# Nanobody variants against a PilZ domain-containing protein

The nanobody covers a patch of β-strand and neighbouring loops on its target, a PilZ domain-containing protein from Gammaproteobacteria. This surface offers aromatic side chains, exposed backbone and a C-terminal methionine.

Target sequence: MQNFVLKFNNDRELYMAYMPFLKHGGLFIKTEEQLELGDEISLEVLMPGEIEVAKLDTVVCWITPHGAQNGTEPGVGVAFVTDENHIRNQIESALGRMLNSKDPTYTM

Starting nanobody (VHH): QLQLVESGGGLVQAGGSMRLSCAASRNFDIEMYGWHRQAPGKQRELVAKIYDGRTWYADSVKGRFTISRDNTKNTVYLQMNSLKVEDTAVYYCAAISSDGYNGYWGQGTQVTVSS

In silico complex, binder last:
Amino acid sequence: MQNFVLKFNNDRELYMAYMPFLKHGGLFIKTEEQLELGDEISLEVLMPGEIEVAKLDTVVCWITPHGAQNGTEPGVGVAFVTDENHIRNQIESALGRMLNSKDPTYTM
Amino acid sequence: QLQLVESGGGLVQAGGSMRLSCAASRNFDIEMYGWHRQAPGKQRELVAKIYDGRTWYADSVKGRFTISRDNTKNTVYLQMNSLKVEDTAVYYCAAISSDGYNGYWGQGTQVTVSS
């Protein structure tokens, strides 16, 4: 199980990484690490303006191909395994009206 | 395993029309489809997506391209009208399933628009 740390400095960065269309939500991780669909990732997330990290169990559900764009760099999307830590609510609360945007993100 | 197969590409004159198809594995319910393209020497870009019955289009194709889906065939389409030489690219289908957290890309189909 690999460990990743994501720090979000503002709501725009959070929007670009957030995957609301997944069953429990998810986040995009910029990385060049060789990962495969189904890999388990231990993720630490620092929300904008917070000092404590949220620790999440996630699973790789998306891999960005070489040369892909949409403001994207190499990386993977990870799905939250459960909704027990309320991270989805925290993300959506921070994003507020940005959740209605259809602008592309790191995934689509 | 989710698989995506694109078809429908080829050569077309500027001003012409073409429809691309992308068939997804029938065992999967698809939450979101996207059509991306990569022109020679350029980075891949999202041109259209369909999610929750709503669509999005890049400014460069808005009004000319239409994304649609047929859930009975697990297939997404890209209708491309008023094609320009600048639309020349390999077009890729992407999809994210609703059931299994699976996201995949197709292998691509070449679209070439001649003047």

All structures and effects on binding here come from computational prediction, not measurement. Numbering is sequential along each chain rather than by an antibody scheme. Each mutant is made from the parent, meaning the best design so far, and compared with it.

## Around target Phe21

Note on p.Ile96Leu: it weakens predicted affinity, and the parent stays. In CDR3, Ile96 rests against target Phe21, Trp62 and Met108, whereas the mutant cannot be placed reliably. Both side chains are hydrophobic and equal in size, so the β-branched shape of isoleucine may be what suits this site.

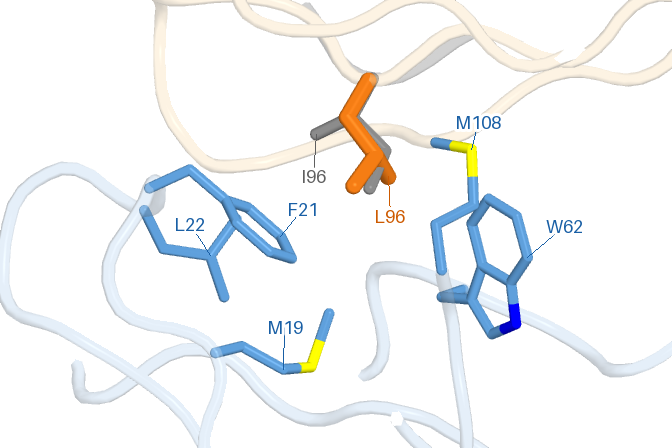
The p.Ile96Leu site, with the old side chain in gray, the new in orange, and target Met19, Phe21, Leu22, Trp62 and Met108 in blue. Dashes in these pictures mark polar contacts in a single prediction; the text counts only contacts that most of the models share.

Following p.Met32Ile, predicted binding is enhanced, and this mutant becomes the parent. Either residue at this CDR1 position lies against target Phe21 and Met108, but the shorter, stiffer isoleucine may seat the binder better. Elsewhere, binder Arg54 gains a hydrogen bond to the backbone of target Asn100, and binder Ser98 pairs backbone to backbone with target Lys23.

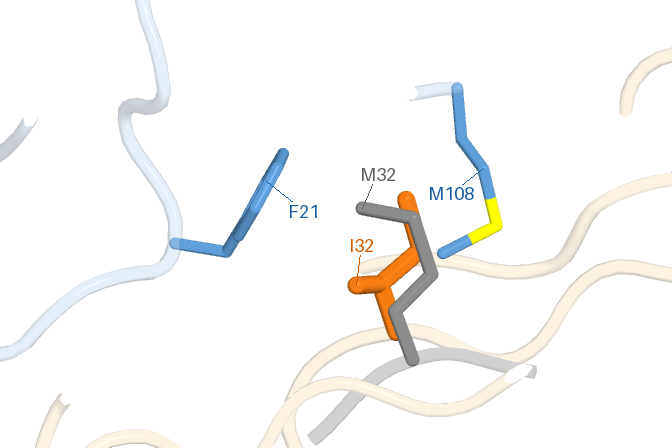
The replacement p.Met32Ile beside target Phe21 and Met108.

The replacement p.Glu31Val seems not to matter for predicted binding, and is not kept. Valine meets target Phe21 from CDR1 as glutamate does, while the bond from binder Arg54 to target Asn100 disappears. Trading the acid for a small hydrophobic group apparently offers little here.

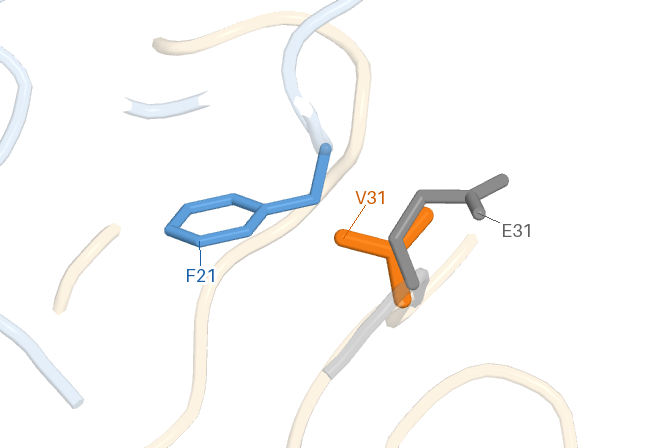
The replacement p.Glu31Val next to target Phe21.

## The strand at target Cys61 and its surroundings

Introduce p.Gly34Met with p.Gly103Met and the result is a steep decline in predicted binding, so neither is kept. In the parent, Gly34 of CDR1 grazes target Met108, and Gly103 of CDR3 makes a backbone hydrogen bond with target Cys61. The mutant has no dependable binding geometry. Either methionine could crowd a place where glycine allows close approach.

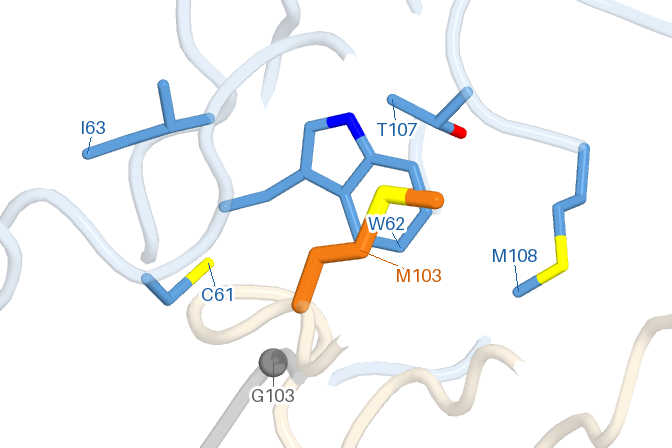
The replacement p.Gly103Met, overlaid on the parent's pose, with target Cys61, Trp62, Ile63, Thr107 and Met108.

Note on p.Ser97Leu with p.Gly103Arg: the pair greatly weakens predicted affinity, and the parent stands. In CDR3, Ser97 only brushes target Leu22, while Gly103 bonds to the target strand. The mutant's contacts are too uncertain to read. Loss of Gly103 is shared with the previous mutant, making it a suspect, though neither pair isolates it.

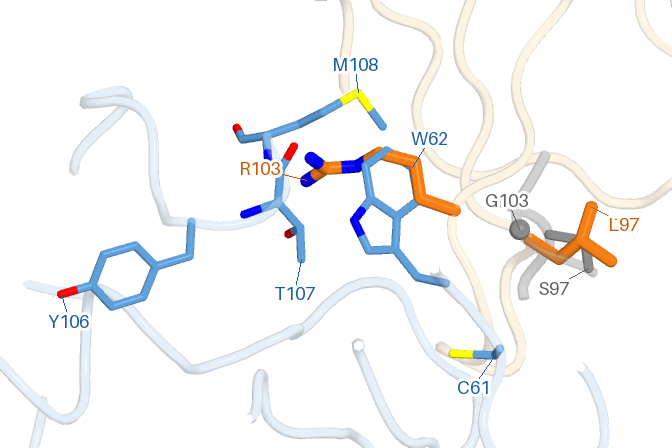
The replacements p.Gly103Arg and p.Ser97Leu, overlaid on the parent's pose, with target Cys61, Trp62, Tyr106, Thr107 and Met108.

## The CDRs against the target's loops and strand

Following p.Glu31Lys, modelled binding is enhanced, and the lysine is carried forward. It leans on target Phe21, as glutamate does. Binder Lys49 gains a hydrogen bond to the backbone of target Asp103, while binder Trp105 loses its bond to that of target Ile63. Since valine makes no difference here, removing the negative charge seems insufficient. A long, positively charged side chain may better suit the electron-rich aromatic ring.

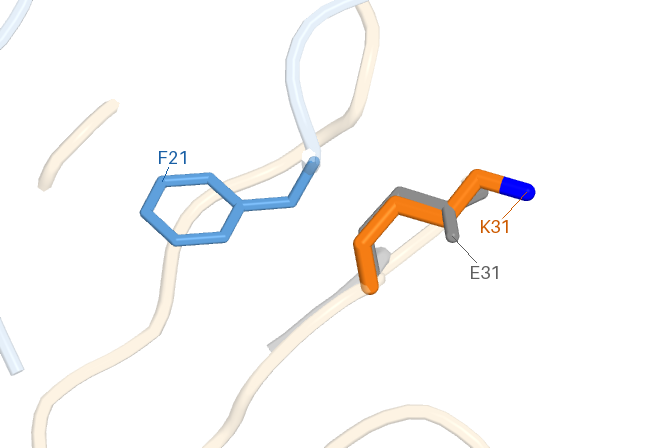
The replacement p.Glu31Lys beside target Phe21.

The pair p.Arg54His and p.Ala94Leu seems to hurt predicted binding badly, and is dropped. The parent's Arg54, in CDR2, lies along target Asn100 and Lys102 and bonds to the Asn100 backbone. Its Ala94, in CDR3, tucks against target Trp62 and Met108. No trustworthy complex emerges for the mutant. Leucine may overfill a space suited to a methyl group, but the histidine could also contribute.

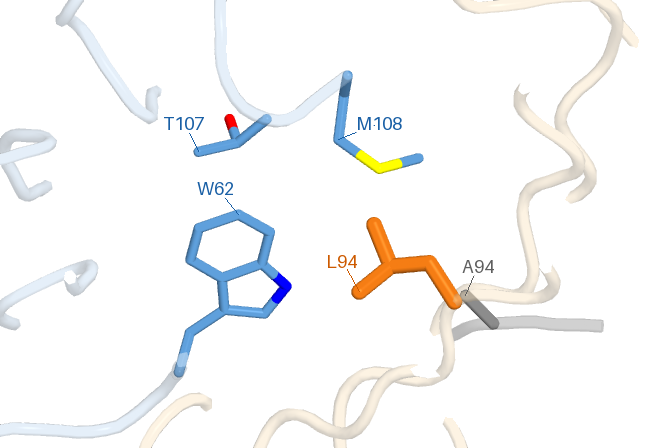
The replacement p.Ala94Leu with target Trp62, Thr107 and Met108.

Introduce p.Asn102Glu and there is no clear shift in predicted binding, so the parent stays. Both residues only skim target Cys61 from CDR3, which may explain why an added charge is tolerated. The bond from binder Lys49 to target Asp103 is lost without evident cost.

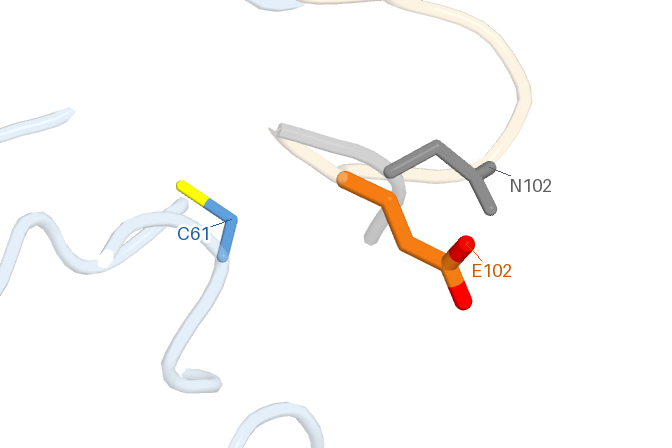
The replacement p.Asn102Glu near target Cys61.

Note on p.Tyr101Glu: it leaves predicted affinity about as it is, and is not kept. The CDR3 tyrosine rests on target Val59, whereas glutamate finds no lasting partner. Binder Asn102 gains a hydrogen bond to the backbone of target Cys61, and the backbone of binder Thr55 loses its bond to target Lys102. These changes may offset each other, or the ring may simply add little.

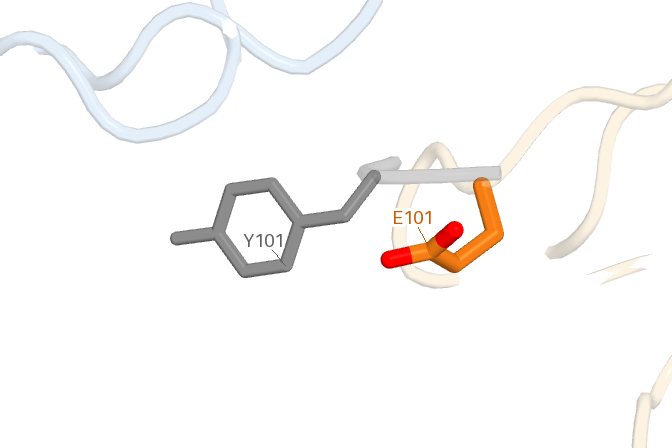
The replacement p.Tyr101Glu, with the parent overlaid on the mutant's pose and no target residue near enough to draw.

Following p.Gly34Asn with p.Ser97Pro, predicted binding is sharply reduced, and the parent is retained. The original residues make only glancing contact, with target Met108 and Leu22 respectively, and the mutant's placement is unresolved, so contacts do not explain the loss. Asparagine may crowd the target's C-terminus, or proline may distort CDR3.

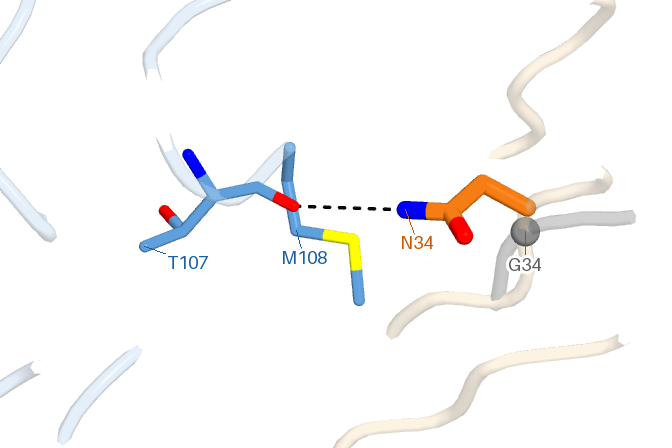
The replacement p.Gly34Asn beside target Thr107 and Met108.

The replacement p.Lys49Trp seems to hurt modelled binding severely, and is set aside. In CDR2, Lys49 lies against target Met108 and donates hydrogen bonds to the backbone of target Lys102, Asp103 and Met108. With tryptophan, the binder finds no convincing position. A rigid, neutral ring probably cannot stand in for a flexible amine among these backbone oxygens.

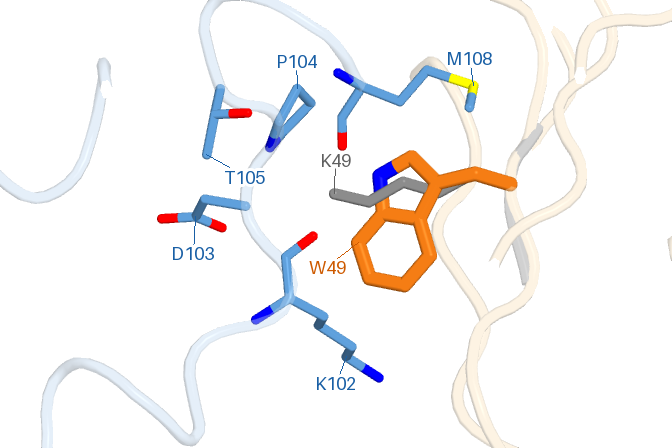
The replacement p.Lys49Trp, overlaid on the parent's pose, with target Lys102, Asp103, Pro104, Thr105 and Met108.

Introduce p.Tyr33Trp with p.Tyr104Val and predicted binding improves, giving a new parent. In CDR1, Trp33 is as marginal a neighbour of target Met108 as the tyrosine it replaces. In CDR3, Tyr104 rests on target Leu37, whereas Val104 only brushes Leu37 and Trp62. Binder Lys49 also loses its bond to target Asp103. These contacts do not account for the gain, and neither replacement can be credited alone.

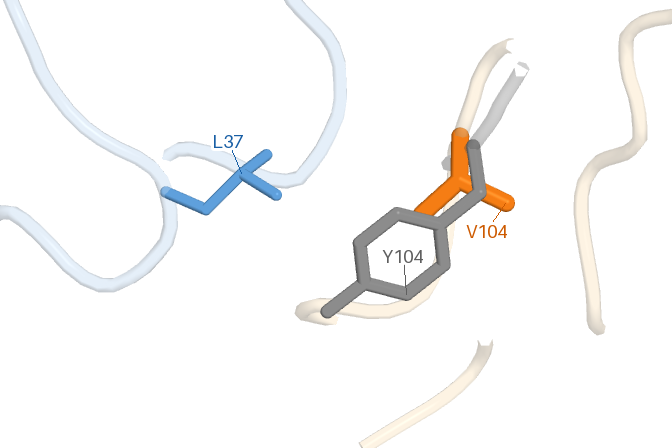
The replacement p.Tyr104Val next to target Leu37.

## CDR2 and CDR3, from target Lys102 to Cys61

Note on p.Arg54Gly: it improves predicted affinity, and joins the parent. Arginine lies against target Lys102, which glycine hardly reaches. The gain comes although binder Thr55 loses its backbone bond to that lysine and binder Ile96 loses contact with target Phe21. Relief of repulsion between neighbouring positive charges is a plausible reason, and glycine may also ease the CDR2 turn.

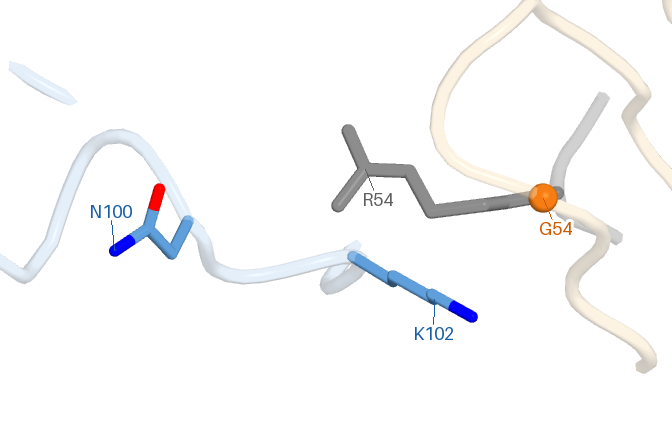
The replacement p.Arg54Gly with target Asn100 and Lys102.

Following p.Tyr51Leu, predicted binding is reduced, so this CDR2 tyrosine stays. Leucine still reaches target Phe21, and binder Lys49 adds contact with target Lys102. Hydrophobic contact alone therefore seems insufficient, and a flat aromatic ring may be the better partner for the phenylalanine.

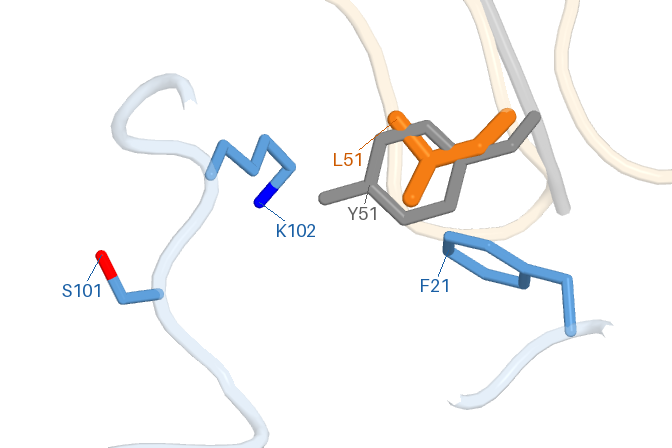
The replacement p.Tyr51Leu with target Phe21, Ser101 and Lys102.

The replacement p.Gly103Thr seems to hurt predicted binding greatly, and is discarded. The parent's Gly103 pairs with the backbone of target Cys61, while the mutant yields no reliable arrangement. Here the glycine is replaced alone, which supports the idea that a side chain obstructs close approach to the strand.

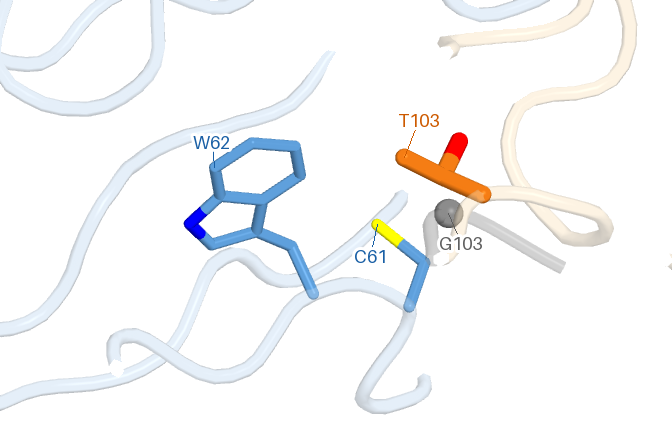
The replacement p.Gly103Thr, overlaid on the parent's pose, with target Cys61 and Trp62.

Introduce p.Trp56Tyr with p.Ile96Leu and predicted binding declines, leaving the parent in place. In CDR2, Tyr56 keeps the tryptophan's contacts with target Lys102 and Pro104. Binder Leu96 retains target Trp62 and Met108 and adds Met19, while binder Lys49 settles against target Lys102. Added contacts evidently need not mean a better fit. The leucine is unfavorable alone in the starting design and may be so here, though the smaller ring at position 56 could share the cost.

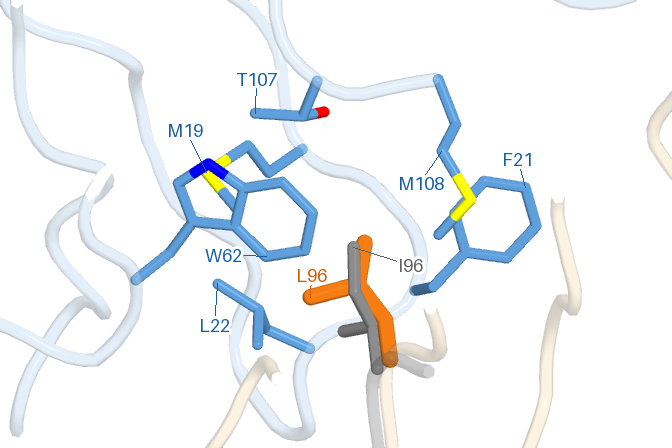
The replacement p.Ile96Leu among target Met19, Phe21, Leu22, Trp62, Thr107 and Met108.

Note on p.Gly103Glu: it greatly weakens predicted affinity, and is not kept. The binder shifts, the backbone bond to target Cys61 is gone, and glutamate merely grazes target Leu37. Binder Ile96 regains target Phe21, but binder Tyr51 and Trp105 part from target Phe21 and Trp62 respectively, and binder Lys49 loses its bond to target Lys102. Making room for a side chain here appears to disturb the wider interface, consistent with the methionine, arginine and threonine mutants.

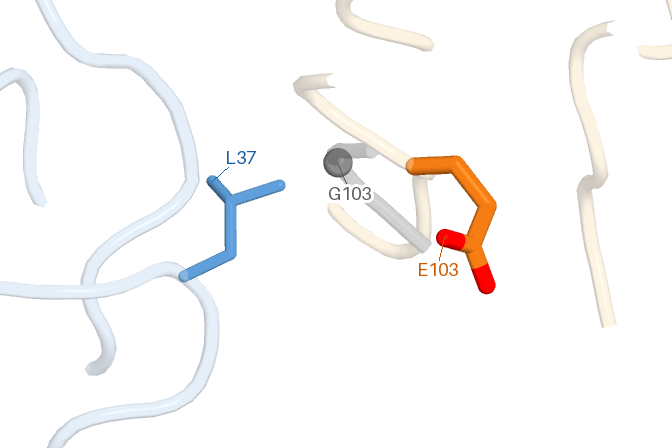
The replacement p.Gly103Glu near target Leu37, with the parent overlaid on the mutant's pose.

## The whole interface

The best design of the series carries p.Glu31Lys, p.Met32Ile, p.Tyr33Trp, p.Arg54Gly and p.Tyr104Val. It is predicted to bind far better than the starting nanobody, and its interface is modelled with confidence.

Final sequence: QLQLVESGGGLVQAGGSMRLSCAASRNFDIKIWGWHRQAPGKQRELVAKIYDGGTWYADSVKGRFTISRDNTKNTVYLQMNSLKVEDTAVYYCAAISSDGYNGVWGQGTQVTVSS

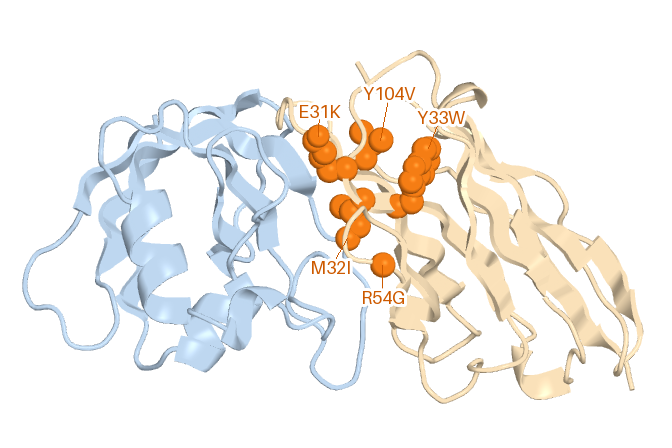
The final complex, with the target in pale blue, the binder in pale orange and side chains that differ from the start as orange spheres.

Against target Phe21, Trp62 and Met108, the predictions favor a closely fitted hydrophobic surface on the binder: β-branched Ile32 and Ile96 and aromatic Tyr51, with Lys31 alongside. Small residues at binder positions 34 and 94 look prudent, although both are replaced only in pairs. Likewise, binder Trp33 and Val104 are supported only together.

They also favor hydrogen bonds to the target's exposed backbone. Binder Gly103 pairs with target Cys61, binder Ser98 with target Lys23, and the flexible amine of binder Lys49 engages the C-terminal loop. Flanking these, binder Trp56 covers target Lys102 and Pro104, while framework Trp105 lies on target Trp62 and Pro65 and, in the final model, bonds to Ile63.

The predictions argue against a side chain at binder position 103, a bulky ring at 49, leucine at 51 or 96, and arginine at 54, where glycine is the preferred neighbour of target Lys102.